Interviewer: How does a nanobody grip a surface where greasy side chains and exposed backbone lie among charged groups? That is the problem posed by this pyridoxamine 5'-phosphate oxidase family protein from Syntrophomonadaceae.

The target sequence is: MDEILKILRDNGVFFVATTDGNAGRVRPFGFAEIYDGRLFFFTGKDKEVYQQLIARPDCEICSCSPTGQWLRVRGRAVFDESREIKKKIFASMPNLLNLYKQGEDDPRGAAFYLENPEAVLMDMQGNFRKFDI

The starting nanobody is: QVQLQESGGGLVQAGGSLRLSCAKSGRAFITFIFGWFRQAPGKEREFVAAIGVYSGITNYADSVKGRFTILRDKGMNTAYLQMNSLEPEDTAVYYCAARVIDLERERLRLFWGQGTQVTVSS

Predicted complex (target, then binder):
């Protein structure tokens, strides 16, 4: 889990793929953190990604390093309405207050983690690593 | 919005050194790349250097490789360009650039500073 977080942070941006009916959708994310042994992400209930994950929680995250290593993390999104988790997220990334001005009390904030996560890392030499989660 | 403010420009003699700074302000955006570009009079803006904010991986234009060093603050708000062995051909307006994640619009954005003049005399 900590190695996955380090890879996501070092790459600085990662992409979340979701479904929208019969179509695939993808957008950039930049926040990930471990709380209570779970890898958390953050979005808003006003975003299309939220509606898509509510309708179909299966998703996949992809990140690629400049050296051609690429990480994929798949799982099912589970939204956590805990005020305590949101408080930790806003403490970790205060810049979110510019969008969600009420912080942990903003009704638009949507924190989620991946249930049953599977992570794999590949490099340019064809090496393949599966992470035990 | 993101605002970038360059500083540290000025007049320097050939062979000298100069350090530029770029301060990022604004909220709700995650910076993942800082870059420096320059524009000499009558020429197009050209790439100088870039750094991945988290990875520290750097890229340089061939014309500055070995002479210039791009650095960043781990706080993700400031980038630097250390310029050594300056030549008159390095005379230009130097622009800071930032690649950011726009959380509100769910897209990547590119922002520019207003630029700082570097003049290298013979």
């Amino acid at each position: 889990m900590d190695e996955i977080l380090k890879i996501l942070r070092d790459n600085g941006v990662f992409f979340v793929a979701t479904t929208d009916g019969n179509a695939g959708r993808v957008r950039p994310f930049g926040f990930a953190e471990i709380y209570d042994g779970r890898l958390f992400f953050f979005t808003g209930k006003d975003k299309e990604v939220y509606q898509q994950l509510i309708a179909r929680p299966d998703c996949e995250i992809c990140s690629c390093s400049p050296t051609g290593q690429w990480l994929r993390v798949r799982g099912r999104a589970v939204f956590d309405e805990s005020r305590e988790i949101k408080k930790k997220i806003f403490a970790s990334m205060p810049n979110l207050l510019n969008l969600y001005k009420q912080g942990e009390d903003d009704p638009r904030g949507a924190a989620f983690y991946l249930e049953n996560p599977e992570a794999v890392l590949m490099d340019m030499q064809g090496n393949f690593r599966k992470f035990d989660i | 919005q993101v605002q970038l403010q360059e500083s540290g420009g000025g007049l320097v003699q050939a062979g000298g050194s100069l350090r530029l700074s770029c301060a990022k302000s604004g909220r709700a955006f995650i910076t993942f790349i800082f870059g420096w570009f320059r524009q000499a009079p009558g020429k197009e803006r050209e790439f100088v250097a870039a750094i991945g904010v988290y990875s520290g991986i750097t890229n340089y234009a061939d014309s500055v490789k070995g002479r210039f060093t791009i650095l960043r603050d781990k706080g993700m708000n400031t980038a630097y360009l250390q310029m050594n062995s300056l030549e008159p051909e390095d005379t230009a307006v130097y622009y800071c650039a930032a690649r950011v994640i726009d959380l509100e619009r769910e897209r990547l954005r590119l922002f520019w500073g207003q630029g700082t003049q570097v003049t290298v005399s013979s």

Designer: It has to cover the nonpolar patches while leaving polar groups with partners or water. Every structure and binding change here is computed, with no measurement to confirm it. Numbering runs sequentially along each chain, not by an antibody scheme. Swaps are always in the binder, and each mutant is compared with the running best.

Interviewer: Take R27K/I57M. The binder's R27, in CDR1, rests against target N98, and I57, in CDR2, against target P66.

Designer: Predicted affinity is about unchanged, so the start remains the running best. K27 only grazes N98 and M57 finds no stable partner, suggesting that neither original contact contributes much.

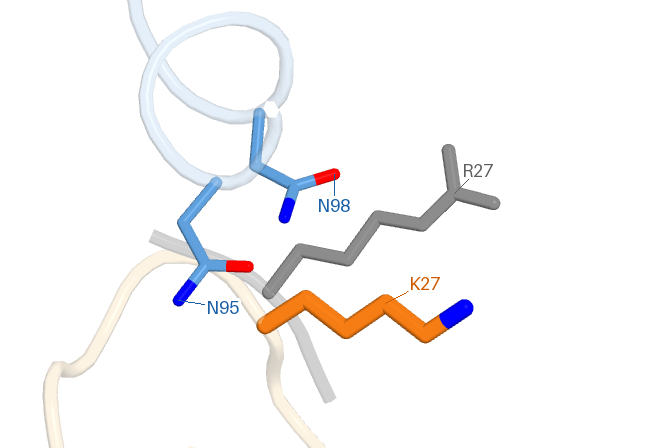
R27K beside target N95 and N98, with the old side chain gray, the new one orange and target residues blue. The close-ups each come from a single predicted structure, whose polar contacts are dashed; a bond that most other predictions lack is treated as absent in the text.

Interviewer: What about I30N/Y54Q? I30 in CDR1 touches target G30 and M93, while Y54 in CDR2 covers target R9, D10 and G12.

Designer: It is predicted to bind about as well, and is not kept. N30 retains M93, Q54 just brushes R9, and the binder's F29 picks up target L99, perhaps offsetting the losses.

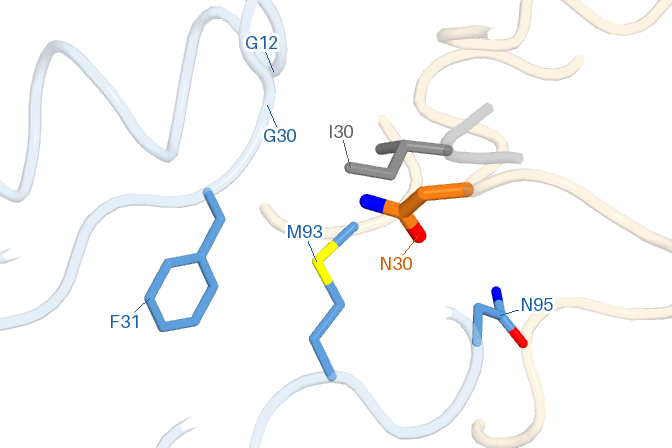
I30N with target G30, F31 and M93.

Interviewer: And F29S/L103M? F29 skims target N95, and L103, in CDR3, skims target K47, L96 and L99.

Designer: The pair is computed to be neutral and is set aside. S29 still skims N95, and M103 settles against L99. Both old residues are marginal contacts, so there is probably little to lose.

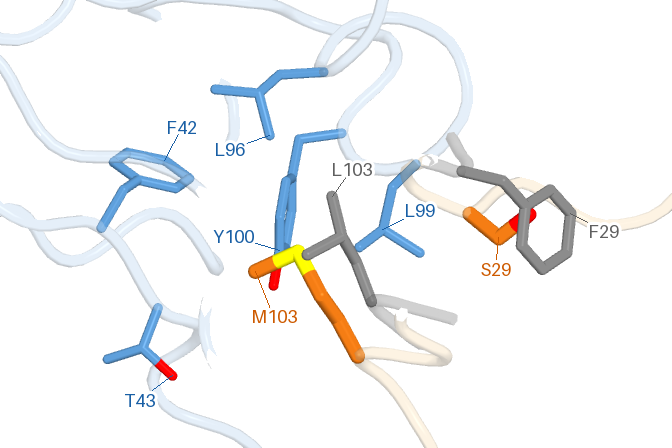
F29S/L103M with target L96, L99 and Y100.

Interviewer: In F32Y/Y54N, F32 of CDR1 starts on target G12 and V13, and Y54 on target R9, D10 and G12.

Designer: Predicted affinity increases, and this becomes the running best. Y32 covers the same two residues, where glycine's lack of a side chain lets a ring lie close. N54 leans on R9 and hydrogen-bonds to its backbone. That bond or the added tyrosine hydroxyl could help, but the swaps arrive together.

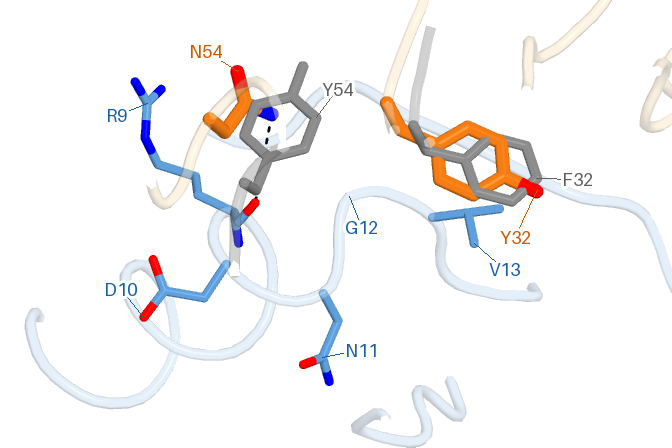
F32Y/Y54N with target R9, D10, G12 and V13.

Interviewer: How does Y32E/L103W fare? Y32 lies on target G12 and V13, and L103 hardly reaches target K47, L96 and L99.

Designer: It is predicted to bind more weakly, and is dropped. Yet E32 keeps both partners and hydrogen-bonds to V13's backbone. W103 contacts target F42, T43, K47, L99 and Y100, with hydrogen bonds to K47 and Y100, and the binder's I101 gains target F29. These contacts don't explain the loss, though stripping water from a carboxylate beside valine may be costly.

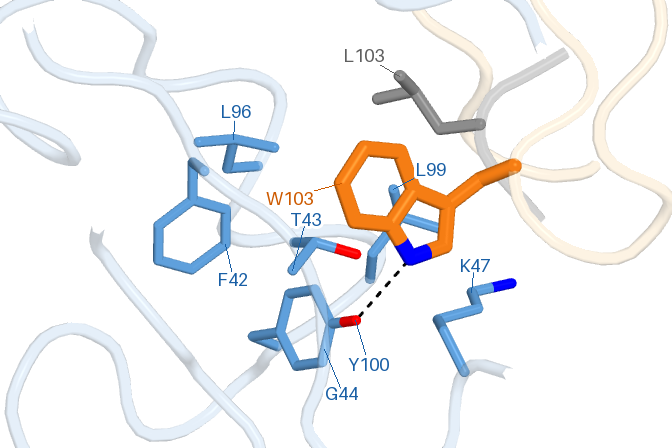
L103W with target F42, T43, K47, L99 and Y100.

Interviewer: L103F/L108V changes two CDR3 leucines: loosely placed L103, and L108, which sits on target F15 and P28.

Designer: Predicted affinity holds level, and the running best stands. F103 meets target L96, while the shorter V108 keeps P28 but loses F15. A gain and a loss may cancel, or both may be minor.

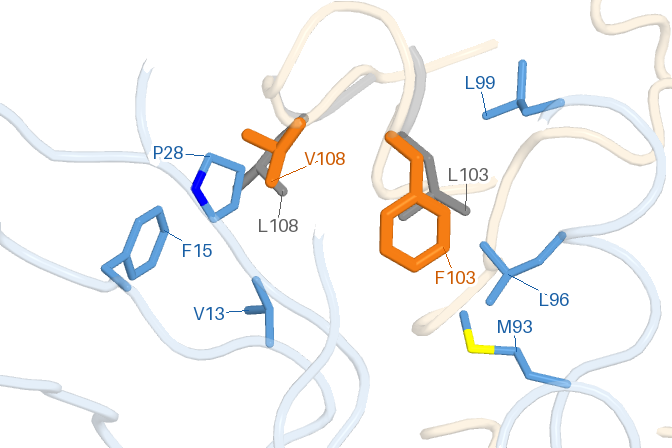
L103F/L108V with target F15, P28, L96 and L99.

Interviewer: What of N54Y/E106Q? N54 has its bond to target R9, and E106 in CDR3 lies against the target's R27.

Designer: The computed effect is negligible, so neither is adopted. Y54 again covers target R9, D10 and G12, and Q106 touches target R27 and K47. This hints that the earlier gain owes more to Y32 than to N54, although Q106 could be masking a loss.

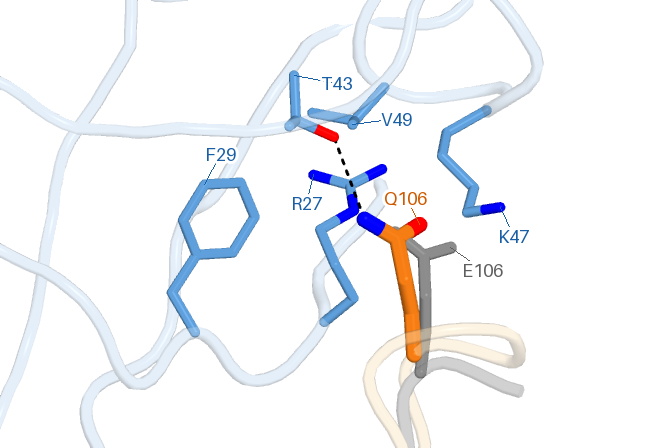
E106Q with target R27, K47 and V49.

Interviewer: Consider I57F/E104Q. I57 now has no lasting contact. E104, in CDR3, touches target L99 and makes a backbone hydrogen bond to target K47.

Designer: This mutant is predicted to bind more tightly and becomes the running best. F57 reaches target P66, and Q104 keeps the glutamate's contacts. Aromatic rings stack well on proline, and an amide is easier to bury beside leucine than a charge, so either swap could be responsible.

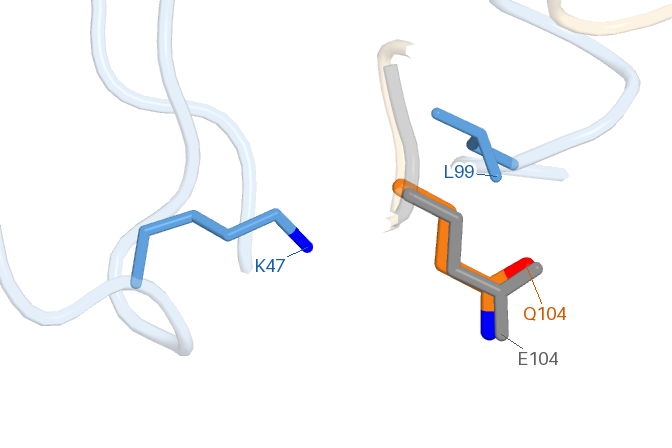
E104Q with target K47 and L99.

Interviewer: And I101V/L103E, in CDR3? I101 rests on target V13 and P28, and L103 now on target L99.

Designer: Predicted affinity decreases sharply, and the mutant is rejected. No reliable binding arrangement emerges, so there are no new contacts to read. Trimming a hydrophobic contact and placing a charge beside leucine are both plausible causes.

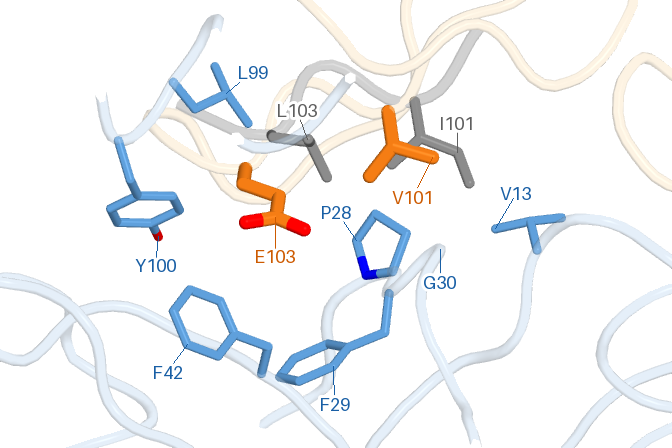
I101V/L103E with target V13, P28 and L99.

Interviewer: In I30L/G52W, I30 touches target G30 and M93, while G52 in CDR2 has no regular partner.

Designer: The pair is computed to be favorable, giving a new running best. L30 keeps both contacts, and W52 joins F57 on target P66. F57 gains target T67, and the binder's R27 forms backbone hydrogen bonds to target N95 and N98. Meanwhile, binder A28, F29 and I101 lose contact or bonding with target L99, N95 and P28, respectively. Extra aromatic cover on proline is an appealing explanation, but CDR1 shifts too.

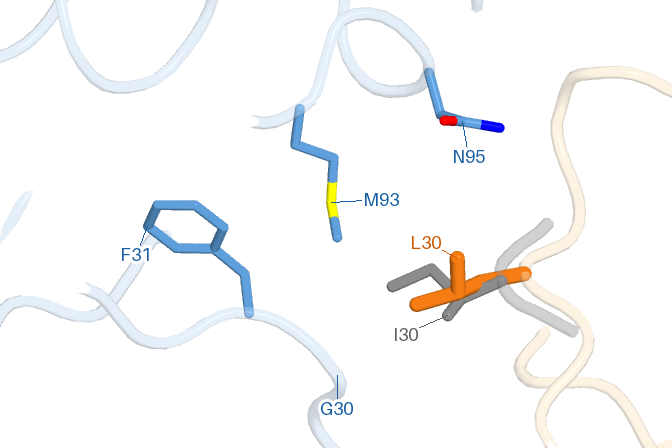
I30L with target G30, M93 and N95.

Interviewer: What happens with A28T/Y32S? A28 in CDR1 grazes target N98 and L99, and Y32 covers target G12 and V13.

Designer: Predicted affinity decreases, so it is discarded. T28 sits more firmly on N98 and L99, but S32 reaches only G12. Uncovering the valine is the likelier cost.

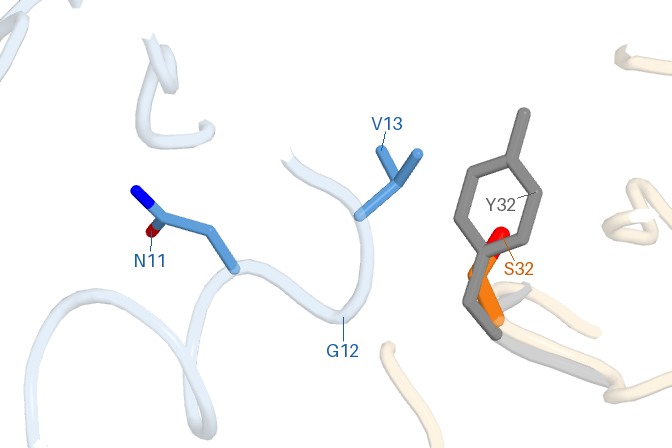
Y32S with target N11, G12 and V13.

Interviewer: N54D/S55Y alters CDR2, where N54 bonds to the backbone of target R9 and S55 touches target D10.

Designer: It is predicted to bind much more weakly and is not retained. D54 loses the bond and only brushes R9 and D10. Y55 contacts D10 and target P66, and the binder's R27 loses its bond to target N95. Aspartate has no side-chain hydrogen to donate and may be repelled by D10, while tyrosine may crowd the loop.

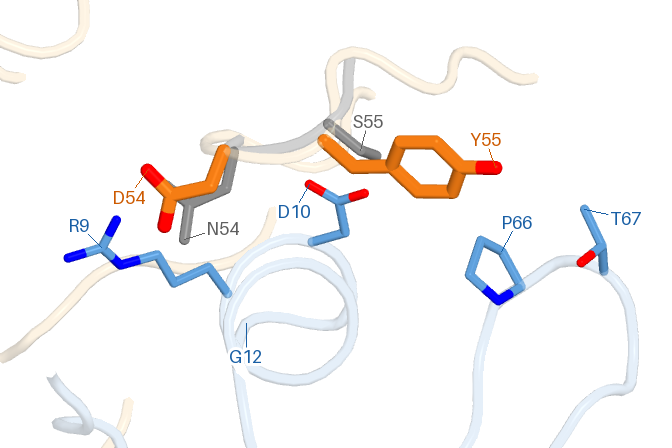
N54D/S55Y with target R9, D10 and P66.

Interviewer: Then Y32W/E106N? Y32 sits on target G12 and V13, and E106 against target R27 and K47.

Designer: The combination is computed to be unfavorable, and the running best stays. W32 keeps both partners, N106 loses K47, and the binder's Q104 regains a backbone bond to K47. Asparagine may be too short to span both basic residues, or tryptophan may fit less well.

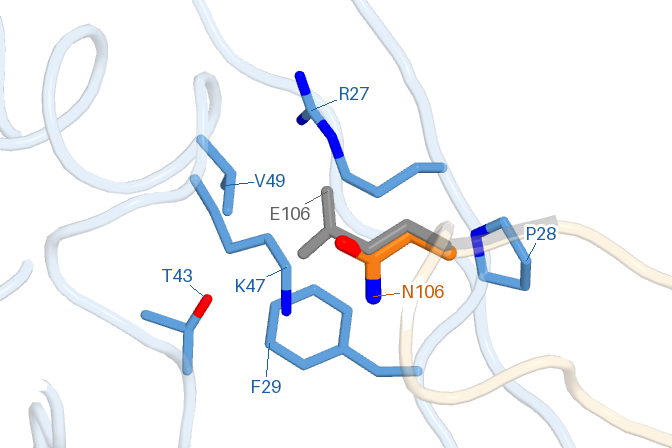
E106N with target R27, K47 and V49.

Interviewer: And N54L/E106L? These replace the bond to target R9 and the acid beside target R27 and K47 with leucines.

Designer: Predicted affinity decreases steeply, so both are left behind. The leucines touch the same residues, but the R9 hydrogen bond disappears and the binder's F57 loses target T67. Bare hydrocarbon probably suits these charged surroundings poorly, whereas tyrosine at 54 and glutamine at 106 retain polar groups.

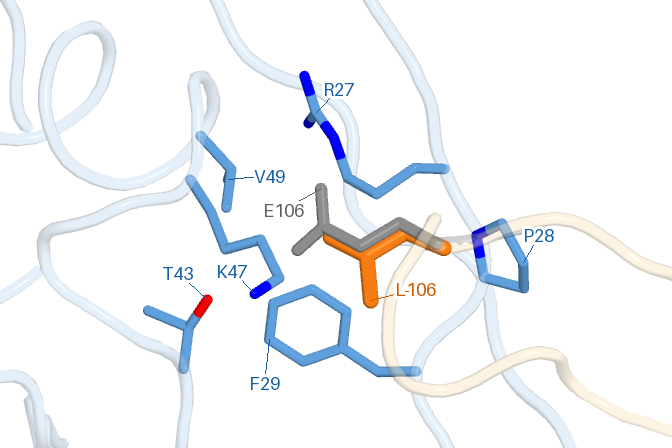
E106L with target R27, K47 and V49.

Interviewer: What about R27H/L103K? The binder's R27 has backbone bonds to target N95 and N98, and L103 skims target K47, L96 and L99.

Designer: This is computed to be strongly unfavorable and is not carried forward. H27 makes no persistent contact, and K103 lies on L99. Losing the CDR1 bonds may matter, as may putting a positive charge near L99 and K47.

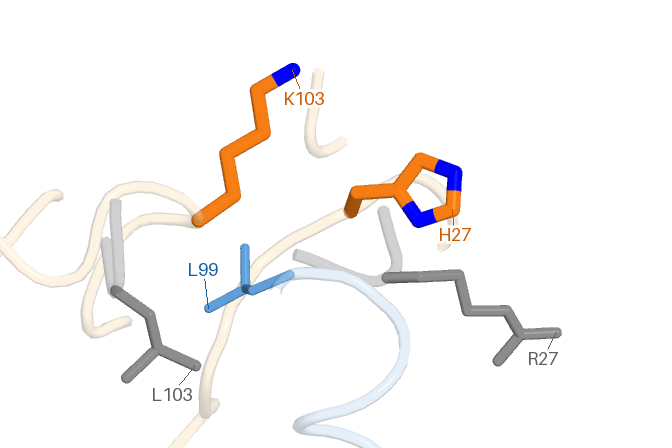
R27H/L103K near target L99, with the old binder laid onto the new pose.

Interviewer: In Y32S/Q104I, Y32 again starts on target G12 and V13, and Q104 on target L99.

Designer: It is predicted to bind far more weakly, and is dropped. S32 again misses V13. I104 touches L99 and has a backbone bond to target K47, while the binder's R27 loses its bond to target N95. Both mutants containing S32 lose predicted affinity, which casts suspicion on serine, though their other swaps may set the size of the loss.

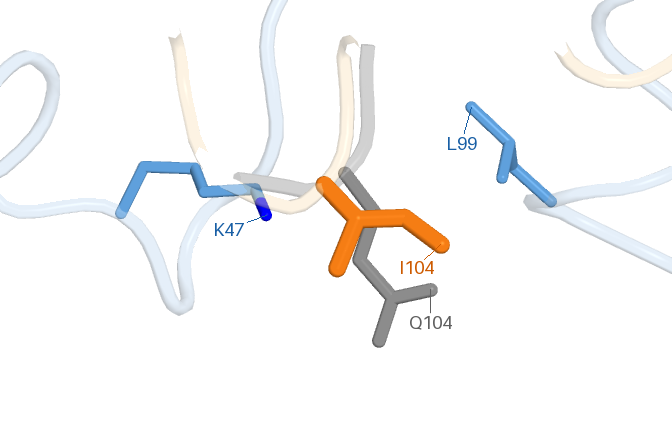
Q104I with target K47 and L99.

Interviewer: Which design comes out best overall?

Designer: The one carrying I30L/F32Y/G52W/Y54N/I57F/E104Q. It is predicted to bind far more tightly than the start, with a confidently modelled interface.

Its sequence is: QVQLQESGGGLVQAGGSLRLSCAKSGRAFLTYIFGWFRQAPGKEREFVAAIWVNSGFTNYADSVKGRFTILRDKGMNTAYLQMNSLEPEDTAVYYCAARVIDLQRERLRLFWGQGTQVTVSS

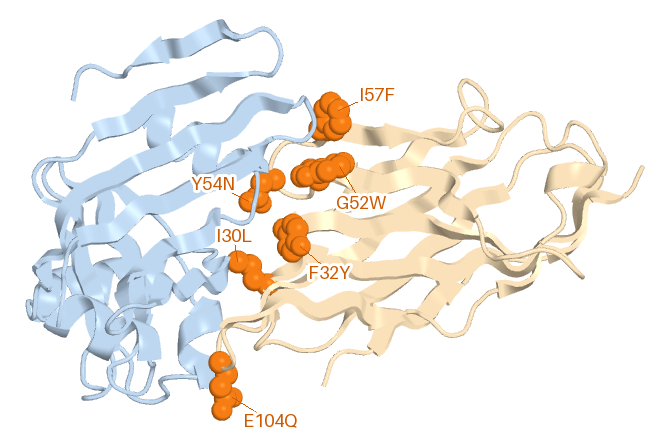
The whole final complex, with the target pale blue, the binder pale orange and side chains that differ from the start as orange spheres.

Interviewer: So what does this target want from a binder?

Designer: Paired swaps leave individual credit uncertain, but the predictions favor nonpolar cover on its greasy patches: tyrosine at 32 over target G12 and V13, aromatics at 52 and 57 around target P66, and leucine at 30 on target G30 and M93. Binder I101 and L108 add cover on target V13, F15 and P28.

Around those patches, they favor polar groups: the binder's R27 bonding to target N95 and N98, asparagine or perhaps tyrosine at 54 by target R9, a small serine at 55 by target D10, glutamine at 104 by target L99, and glutamate or glutamine at 106 by target R27 and K47. They argue against serine or glutamate at 32, a charge at 103, aspartate at 54 paired with bulk at 55, and leucines at both 54 and 106.